Nanobody variants against a hemerythrin-like domain-containing protein

The nanobody (VHH) covers a largely helical surface on its target, a hemerythrin-like domain-containing protein from Xanthomonadales. Small glycines and alanines lie there among tyrosines and aliphatic side chains, along with several polar and charged groups. All structures and binding effects described here are computed, and none has been measured.

Target sequence: MGFFDRLFGKKESQPAPVATHHAGTPRGISYDPTLIERLKGDHEDLVALYQRIGTLLEAGQFGDIRSELVNFKTRFEAHILTENVRFYVYLEQNLPDAHDMELMRDFRREMNTIARGVVDFVKKYQFAAFDATVREQFVNDYGAVGALLAQRIEREESNLYPLYQSA

Starting nanobody sequence: QLQLVESGGGLVQPGGSLRLSCEASGFTVSTVSVGWYRQAPGKQRELVAFIIPFGVTIYADSVKGRFTISRDNAKNTVYLQMNSLRPEDTAIYYCAAYPGGSPDGRLYWGKGTPVTVSS

A model of the two together, with the target as the first chain:
């Protein structure tokens, strides 16, 4: 099942207001010059957590996999919250180009879909006994989630995060 | 346009070694999860080894210590080094990948390469 692949680009969107030279009190969030570095740091931390889950699987430490899945989910949700309240709010208010706005909205929708997929992945295995069949299912799901996360991280850092610029 | 092409299979005596290759085109192996699966006659296809983009490798219990999966990003290729081969390793070996971004999360499969372990 393709939890992470439900996200497709929206067909049309209005551009964010971008030509604002607010002399007074802007309604939006201010540019944060440290945000992208912190978001990239989150990605490194998430990758390390994800790698640790695989290490536990190879060591046969199945009891610990559940707690690390929950830890990964918690950190992933915190990362998404930061993107939603800092990154996307700023872009919605300042992004000049309709194509870039559509790209941003596609990423945002995709991230919400990924979050549901991570929850479903954790829920599927948090109470399962890890017999040979469940282990094989877990490896397949772990591989699918890993591929999706790697692809999303690469696209975010290469295509999406560069849109975050001082106005 | 995604393709996986396996090679390196053949006939080998018990205790011998083979190295299987899975060359990818249409995507970069460093951004995907790749697995080797095998199917013996009359049996279901089973996972043998798996590597994710972040470098974690996972092995079936039956091959741990004998098989090694690895990735060469410059050649866009995933390998399965099979040592200490046994007659029960006889199967068609398939490479499969999760390339990411797929609408339904489907594995993409290669055509398979046969391995026969026999005196």
């Amino acid at each position: 099942m393709g939890f992470f692949d439900r996200l497709f680009g929206k067909k049309e969107s209005q551009p964010a207001p971008v030509a604002t030279h607010h002399a007074g009190t802007p309604r939006g969030i201010s540019y944060d010059p440290t945000l992208i570095e912190r978001l990239k740091g989150d990605h490194e931390d998430l990758v390390a957590l994800y790698q640790r889950i695989g290490t536990l699987l190879e060591a046969g430490q199945f009891g610990d996999i559940r707690s690390e899945l929950v830890n990964f989910k918690t950190r992933f949700e915190a990362h998404i919250l930061t993107e939603n309240v800092r990154f996307y709010v700023y872009l919605e208010q300042n992004l000049p180009d309709a194509h870039d706005m559509e790209l941003m909205r596609d990423f945002r929708r995709e991230m919400n879909t990924i979050a549901r997929g991570v929850v479903d992945f954790v829920k599927k295995y948090q109470f399962a006994a890890f017999d040979a069949t469940v282990r094989e299912q877990f490896v397949n799901d772990y591989g699918a989630v890993g591929a999706l996360l790697a692809q999303r991280i690469e696209r975010e850092e290469s295509n999406l995060y560069p849109l975050y610029q001082s106005a | 346009q995604l393709q996986l092409v396996e090679s390196g299979g053949g006939l080998v005596q018990p205790g011998g070694s083979l190295r299987l290759s899975c060359e990818a085109s249409g995507f970069t192996v460093s951004t995907v999860s790749v697995g080797w699966y095998r199917q013996a006659p009359g049996k279901q296809r089973e996972l043998v080894a798996f590597i994710i983009p972040f470098g974690v490798t996972i092995y079936a219990d039956s091959v741990k210590g004998r098989f090694t999966i690895s990735r060469d990003n410059a050649k866009n290729t995933v390998y399965l080094q099979m040592n200490s081969l046994r007659p029960e390793d006889t199967a068609i070996y398939y490479c499969a990948a999760y390339p990411g971004g797929s609408p339904d999360g489907r594995l993409y499969w290669g055509k398979g390469t046969p391995v026969t372990v026999s005196s």

Residues are numbered sequentially along each chain, with no antibody numbering scheme. At the start, the binder's CDR2 loop spans two target stretches, Val47 to Glu58 and Val139 to Ala150, while CDR1, CDR3 and the framework add further contacts. Each design is made from, and compared with, the best one so far, called the template.

1. The binder's Pro53, in CDR2, rests against target Gly146, Ala147 and Ala150. What does P53N do? Prediction: computed binding goes down sharply. The design cannot be placed reliably on the target, so its contacts are unknown. A polar amide may be a poor substitute for a compact, rigid ring on this nonpolar patch. The template keeps Pro53.

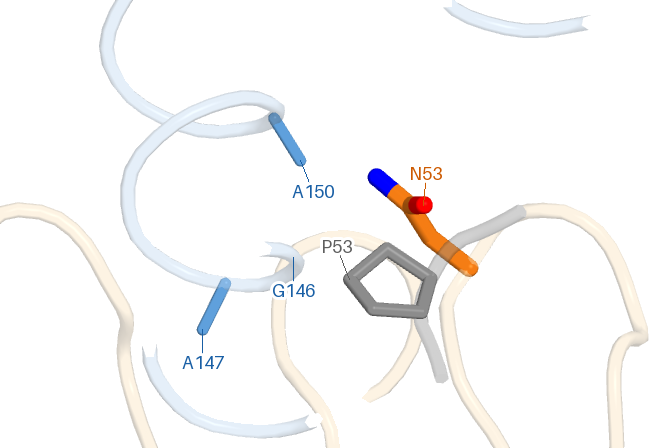
P53N laid onto the template's pose, with the old side chain in gray, the new one in orange, and target Gly146, Ala147 and Ala150 in blue. Dashes in these pictures mark polar contacts in a single prediction; the text counts only contacts that most of the models share.

2. How does P53L, a nonpolar change at the same position, fare? Prediction: predicted affinity is much lower. Again no dependable binding arrangement emerges, which suggests that hydrophobicity alone cannot replace proline's shape or its restraint on the loop. The template stands.

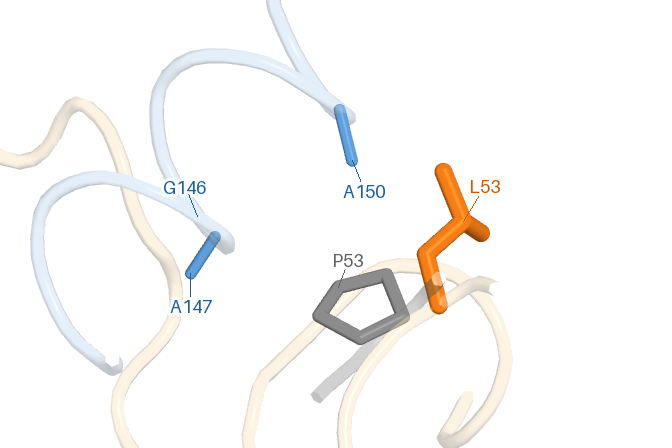
P53L laid onto the template's pose, beside target Gly146, Ala147 and Ala150.

3. What follows from F50R in the binder's CDR2? Prediction: computed binding drops steeply. Phe50 lies against target Gly143, whereas the arginine design has no well-defined position on the target. Glycine leaves the helix exposed to a flat ring but offers no countercharge, which may explain the loss. Phe50 stays.

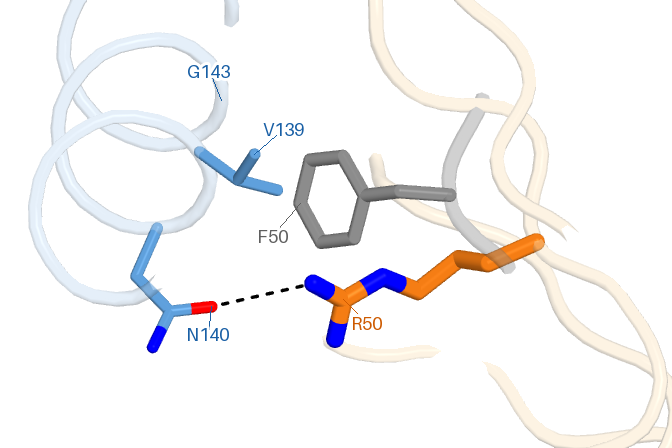
F50R with target Val139, Asn140 and Gly143.

4. In CDR1, V32S replaces a branched nonpolar side chain with a small polar one. What is the effect? Prediction: predicted affinity is much higher, and this design becomes the template. Both residues only graze target Ala147, so their own contacts do not explain the gain. Elsewhere, binder Thr31 now meets target Ala150, binder Ile52 reaches Gly143, and binder Val56 trades Gly54 for Tyr142. Serine may let the neighboring loops settle differently.

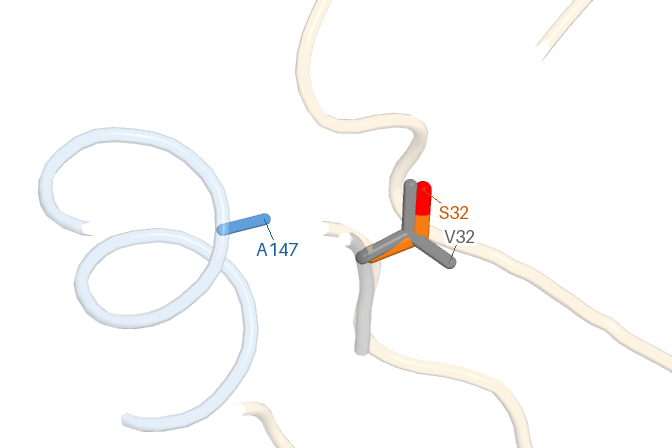
V32S beside target Ala147.

5. What happens when P53F puts an aromatic ring into CDR2? Prediction: computed binding goes far down. The template's proline touches target Gly146 and Ala150, but no trustworthy complex is obtained with phenylalanine. The ring may be too bulky so close to the helix, or the loop may need proline's stiffness. The change is dropped.

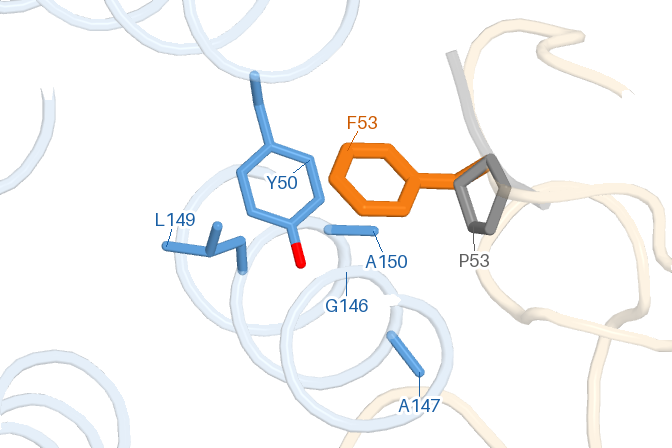
P53F with target Tyr50, Gly146, Ala147, Leu149 and Ala150.

6. How does the CDR2 change I58N affect the complex? Prediction: predicted affinity is far lower. Binder Ile58 nestles against target Leu57, Glu58 and Val139, while asparagine makes only a hydrogen bond to Glu58. Nearby, binder Phe54 gains target Gly146, binder Ile52 loses Gly143, and binder Val56 moves from Tyr142 back to Gly54. The hydrogen bond probably cannot repay the lost nonpolar packing. Ile58 is retained.

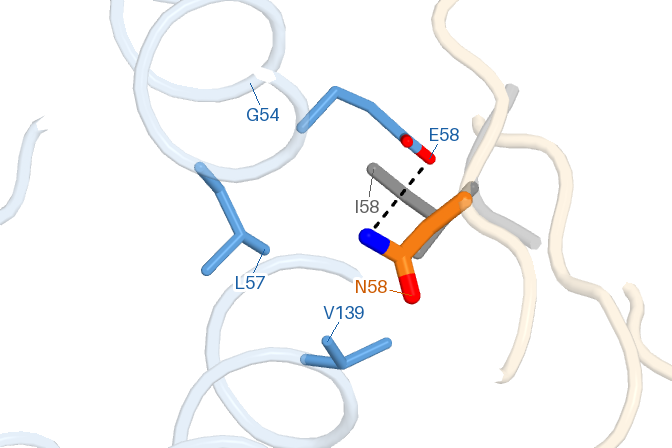
I58N with target Gly54, Leu57, Glu58 and Val139.

7. F54I exchanges a CDR2 ring for a branched aliphatic group. With what result? Prediction: there is a large fall in computed binding. Binder Phe54 sits among target Val47, Tyr50, Gln51, Leu149 and Ala150, and its backbone forms a hydrogen bond with Gln51. The isoleucine design has no reliable placement, perhaps because the shorter side chain cannot bridge the two helical stretches. The template is unchanged.

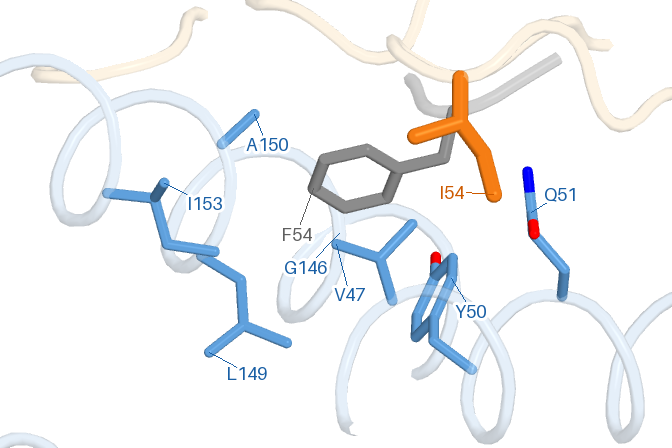
F54I laid onto the template's pose, among target Val47, Tyr50, Gln51, Leu149 and Ala150.

8. What about F54L, which branches farther from the backbone? Prediction: predicted affinity is again much lower. How this design would sit on the target is also uncertain. Taken together, the two changes suggest that the site needs the size or flat face of a ring. Phe54 remains.

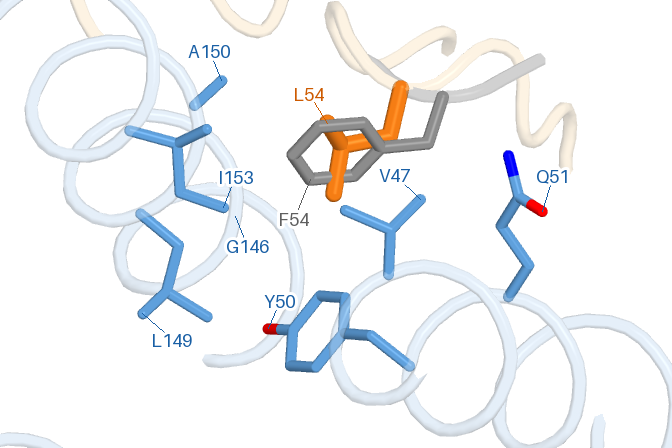
F54L among target Val47, Tyr50, Gln51, Leu149 and Ala150.

9. G100A adds a methyl group in CDR3. What does that do? Prediction: computed binding goes down by a wide margin. Glycine and alanine both just brush target Ala147 and Gln151, so the contacts give no explanation. Glycine can adopt backbone angles that strain other residues, and the loop may depend on this. The template keeps Gly100.

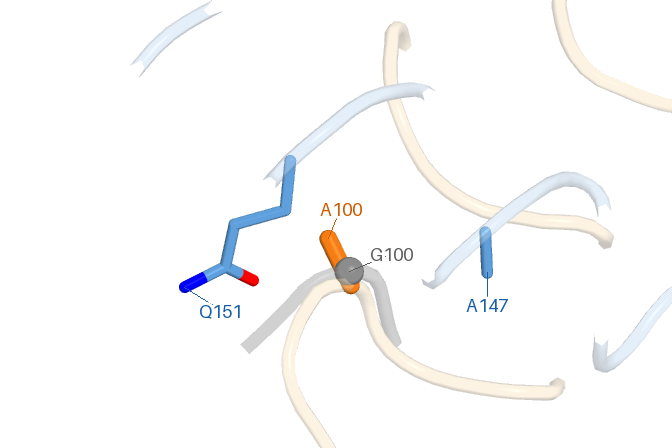
G100A near target Ala147 and Gln151.

10. How does G100S, with its hydroxyl group, compare with the template? Prediction: its predicted affinity is far lower. Serine keeps only a faint contact with target Gln151 and gains no hydrogen bond to the target. This too would fit a backbone preference for glycine, which stays.

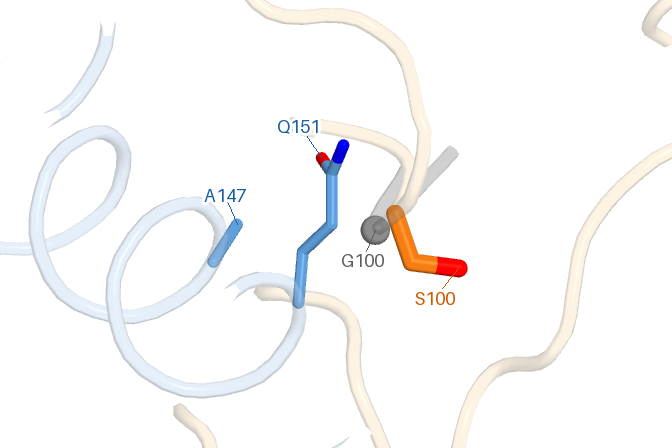
G100S near target Ala147 and Gln151.

11. Farther along CDR3, what comes of L107K? Prediction: computed binding goes up. Leucine has no lasting contact with the target, whereas lysine donates a hydrogen bond to target Asn140. Its long, flexible side chain and amino tip plausibly supply both the reach and the polarity that leucine lacks. L107K joins V32S in the template.

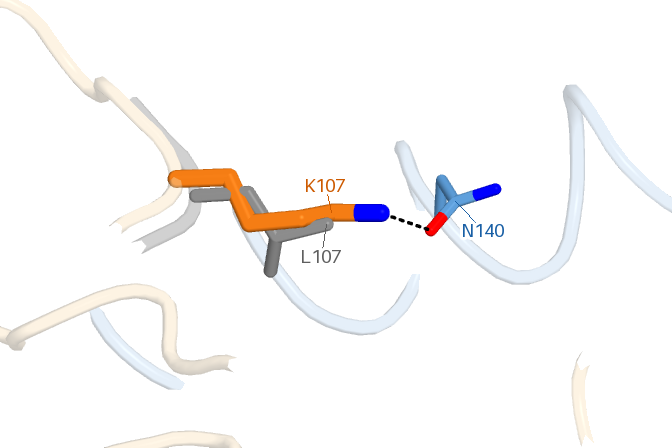
L107K with target Asn140.

12. On this template, what is the effect of G100R in CDR3? Prediction: predicted affinity is lower. Glycine only skims target Ala147, Leu148 and Gln151. Arginine leans on Gln151 and forms a salt bridge with target Glu154, while binder Thr31 loses its hydrogen bond to Gln151. The new contacts may partly offset the cost of replacing glycine, but Gly100 is kept.

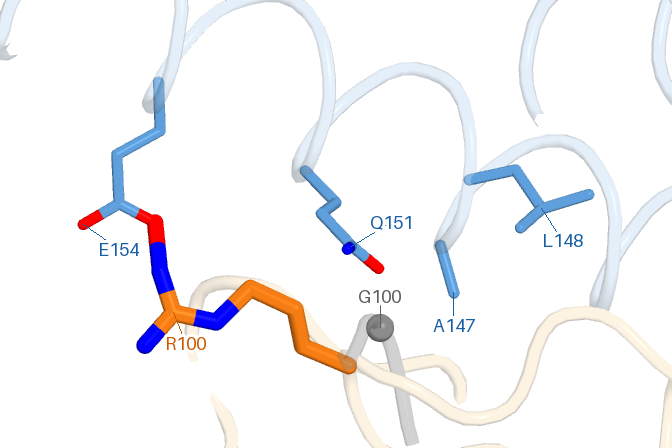
G100R with target Ala147, Leu148, Gln151 and Glu154.

13. I52F enlarges a nonpolar side chain in CDR2. How does the design fare? Prediction: predicted affinity is higher, and I52F is carried forward. Both residues contact target Tyr50, Tyr142 and Gly143, and a ring may fill the space beside those tyrosines more fully. The surrounding contacts shift both ways. Binder Val56 gains target Gly54, and binder Tyr98 gains Gly143 as binder Phe50 loses it. Binder Phe54 leaves Leu149, and binder Thr31 gives up its hydrogen bond to Gln151.

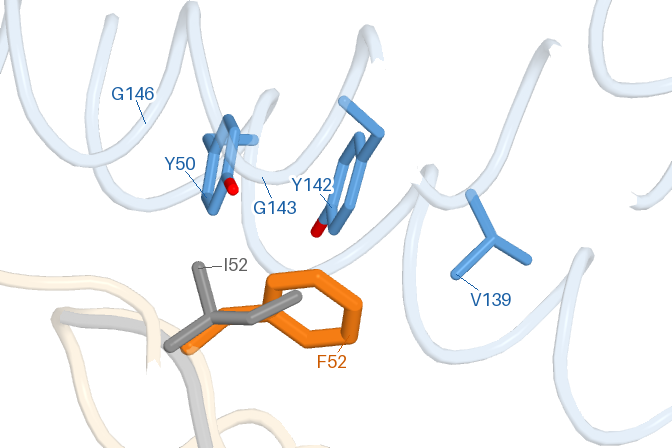
I52F with target Tyr50, Val139, Tyr142, Gly143 and Gly146.

14. What does S33F, which places a ring in CDR1, do? Prediction: computed binding falls sharply. Binder Ser33 touches target Gly143 and forms a hydrogen bond with its backbone. Phenylalanine contacts Asn140 and Gly143 but cannot make that bond, and the nanobody shifts. Binder Thr31, Phe50 and Ile58 lose their packing against target Gln151, Val139 and Glu58, respectively. The added bulk probably disturbs a close fit, and Ser33 stays.

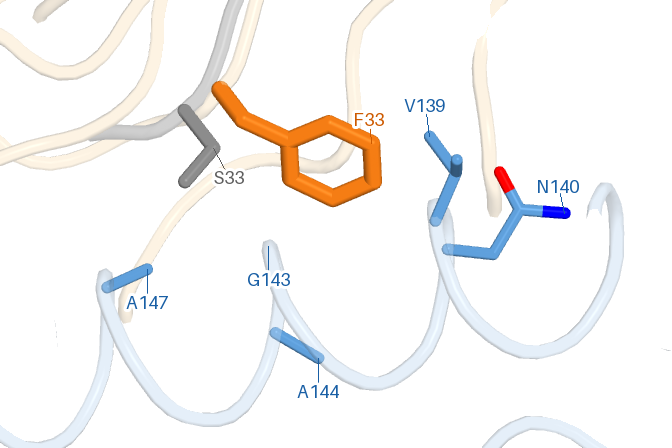
S33F with target Val139, Asn140, Gly143, Ala144 and Ala147.

15. How does P53L behave now that the template carries V32S, L107K and I52F? Prediction: predicted affinity is much lower here too. This time leucine has a defined position, keeping proline's contacts with target Gly146 and Ala150 and adding Ala147, while binder Phe54 regains Leu149. However, binder Thr31 loses target Ala150 and Gln151, and the salt bridge from binder Lys64 to target Glu58 gives way to simple contact. Fitting leucine in seems to cost interactions elsewhere. Pro53 is retained.

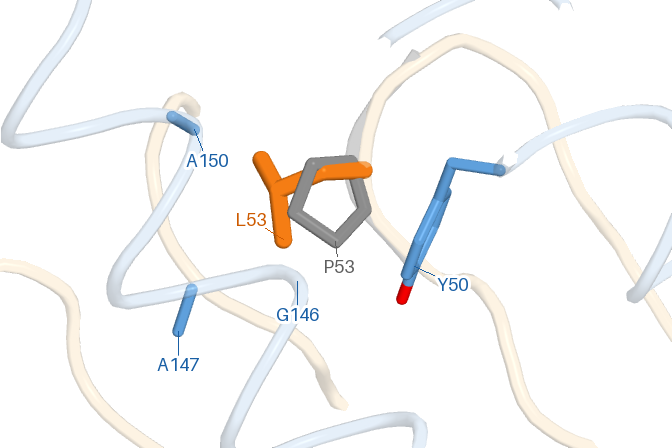
P53L with target Tyr50, Gly146, Ala147 and Ala150.

16. What results from V56F in CDR2? Prediction: computed binding goes down. Valine fits among target Tyr50, Gln51, Gly54 and Tyr142, while phenylalanine lies against Gly54, Thr55 and Glu58. Target Glu58 loses both its hydrogen bond to the backbone of binder Tyr59 and its salt bridge with binder Lys64, and binder Ile58 leaves target Leu57. The ring appears too large for valine's niche and may crowd Glu58. The template keeps Val56.

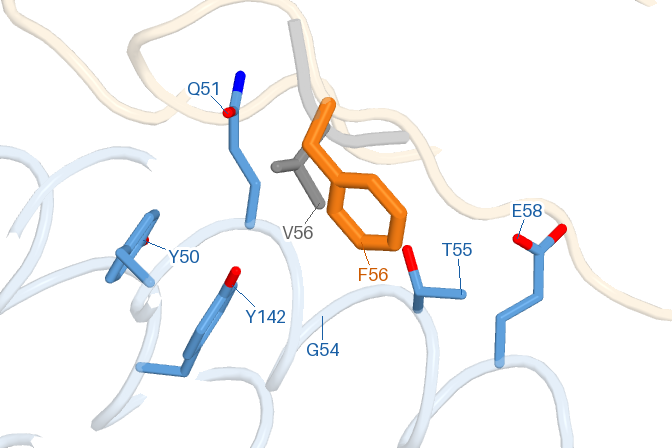
V56F with target Tyr50, Gln51, Gly54, Thr55, Glu58 and Tyr142.

The best design overall is design 13, which carries V32S, I52F and L107K. Its predicted affinity is much higher than that of the starting nanobody, and its interface is modelled with confidence.

Final nanobody sequence: QLQLVESGGGLVQPGGSLRLSCEASGFTVSTSSVGWYRQAPGKQRELVAFIFPFGVTIYADSVKGRFTISRDNAKNTVYLQMNSLRPEDTAIYYCAAYPGGSPDGRKYWGKGTPVTVSS

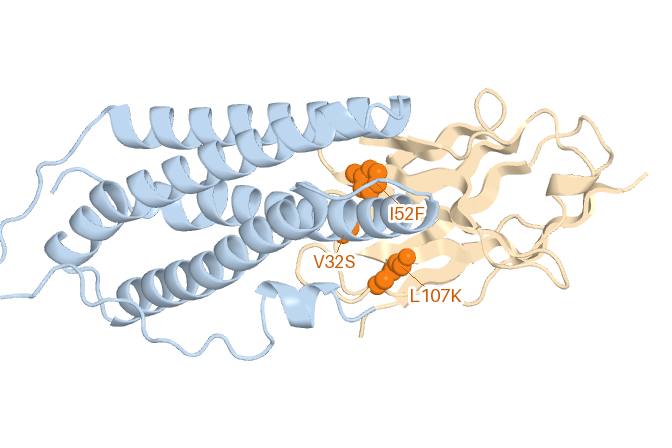
The whole final complex, with the target in pale blue, the binder in pale orange, and the side chains changed by V32S, I52F and L107K as orange spheres.

For this target, the predictions favor a nonpolar CDR2 with closely matched shapes. Binder Phe52 lies beside the target's tyrosines, Phe54 spans the two helical stretches, and Phe50 covers target Val139. They are accompanied by a rigid proline at binder position 53, a compact valine at 56 and an aliphatic isoleucine at 58. Around this core, the predictions favor small serines at 32 and 33, glycine at 100, and polar partners for two target residues: binder Tyr37 and Lys107 for Asn140, and binder Lys64 and the Tyr59 backbone for Glu58.

The computed results argue against replacing the binder's Pro53 or Gly100, putting arginine at 50 or asparagine at 58, trading Phe54 for an aliphatic residue, or adding a bulky ring at 33 or 56. A new hydrogen bond or salt bridge does not ensure higher predicted affinity, so each should be weighed against the packing or loop shape it may cost.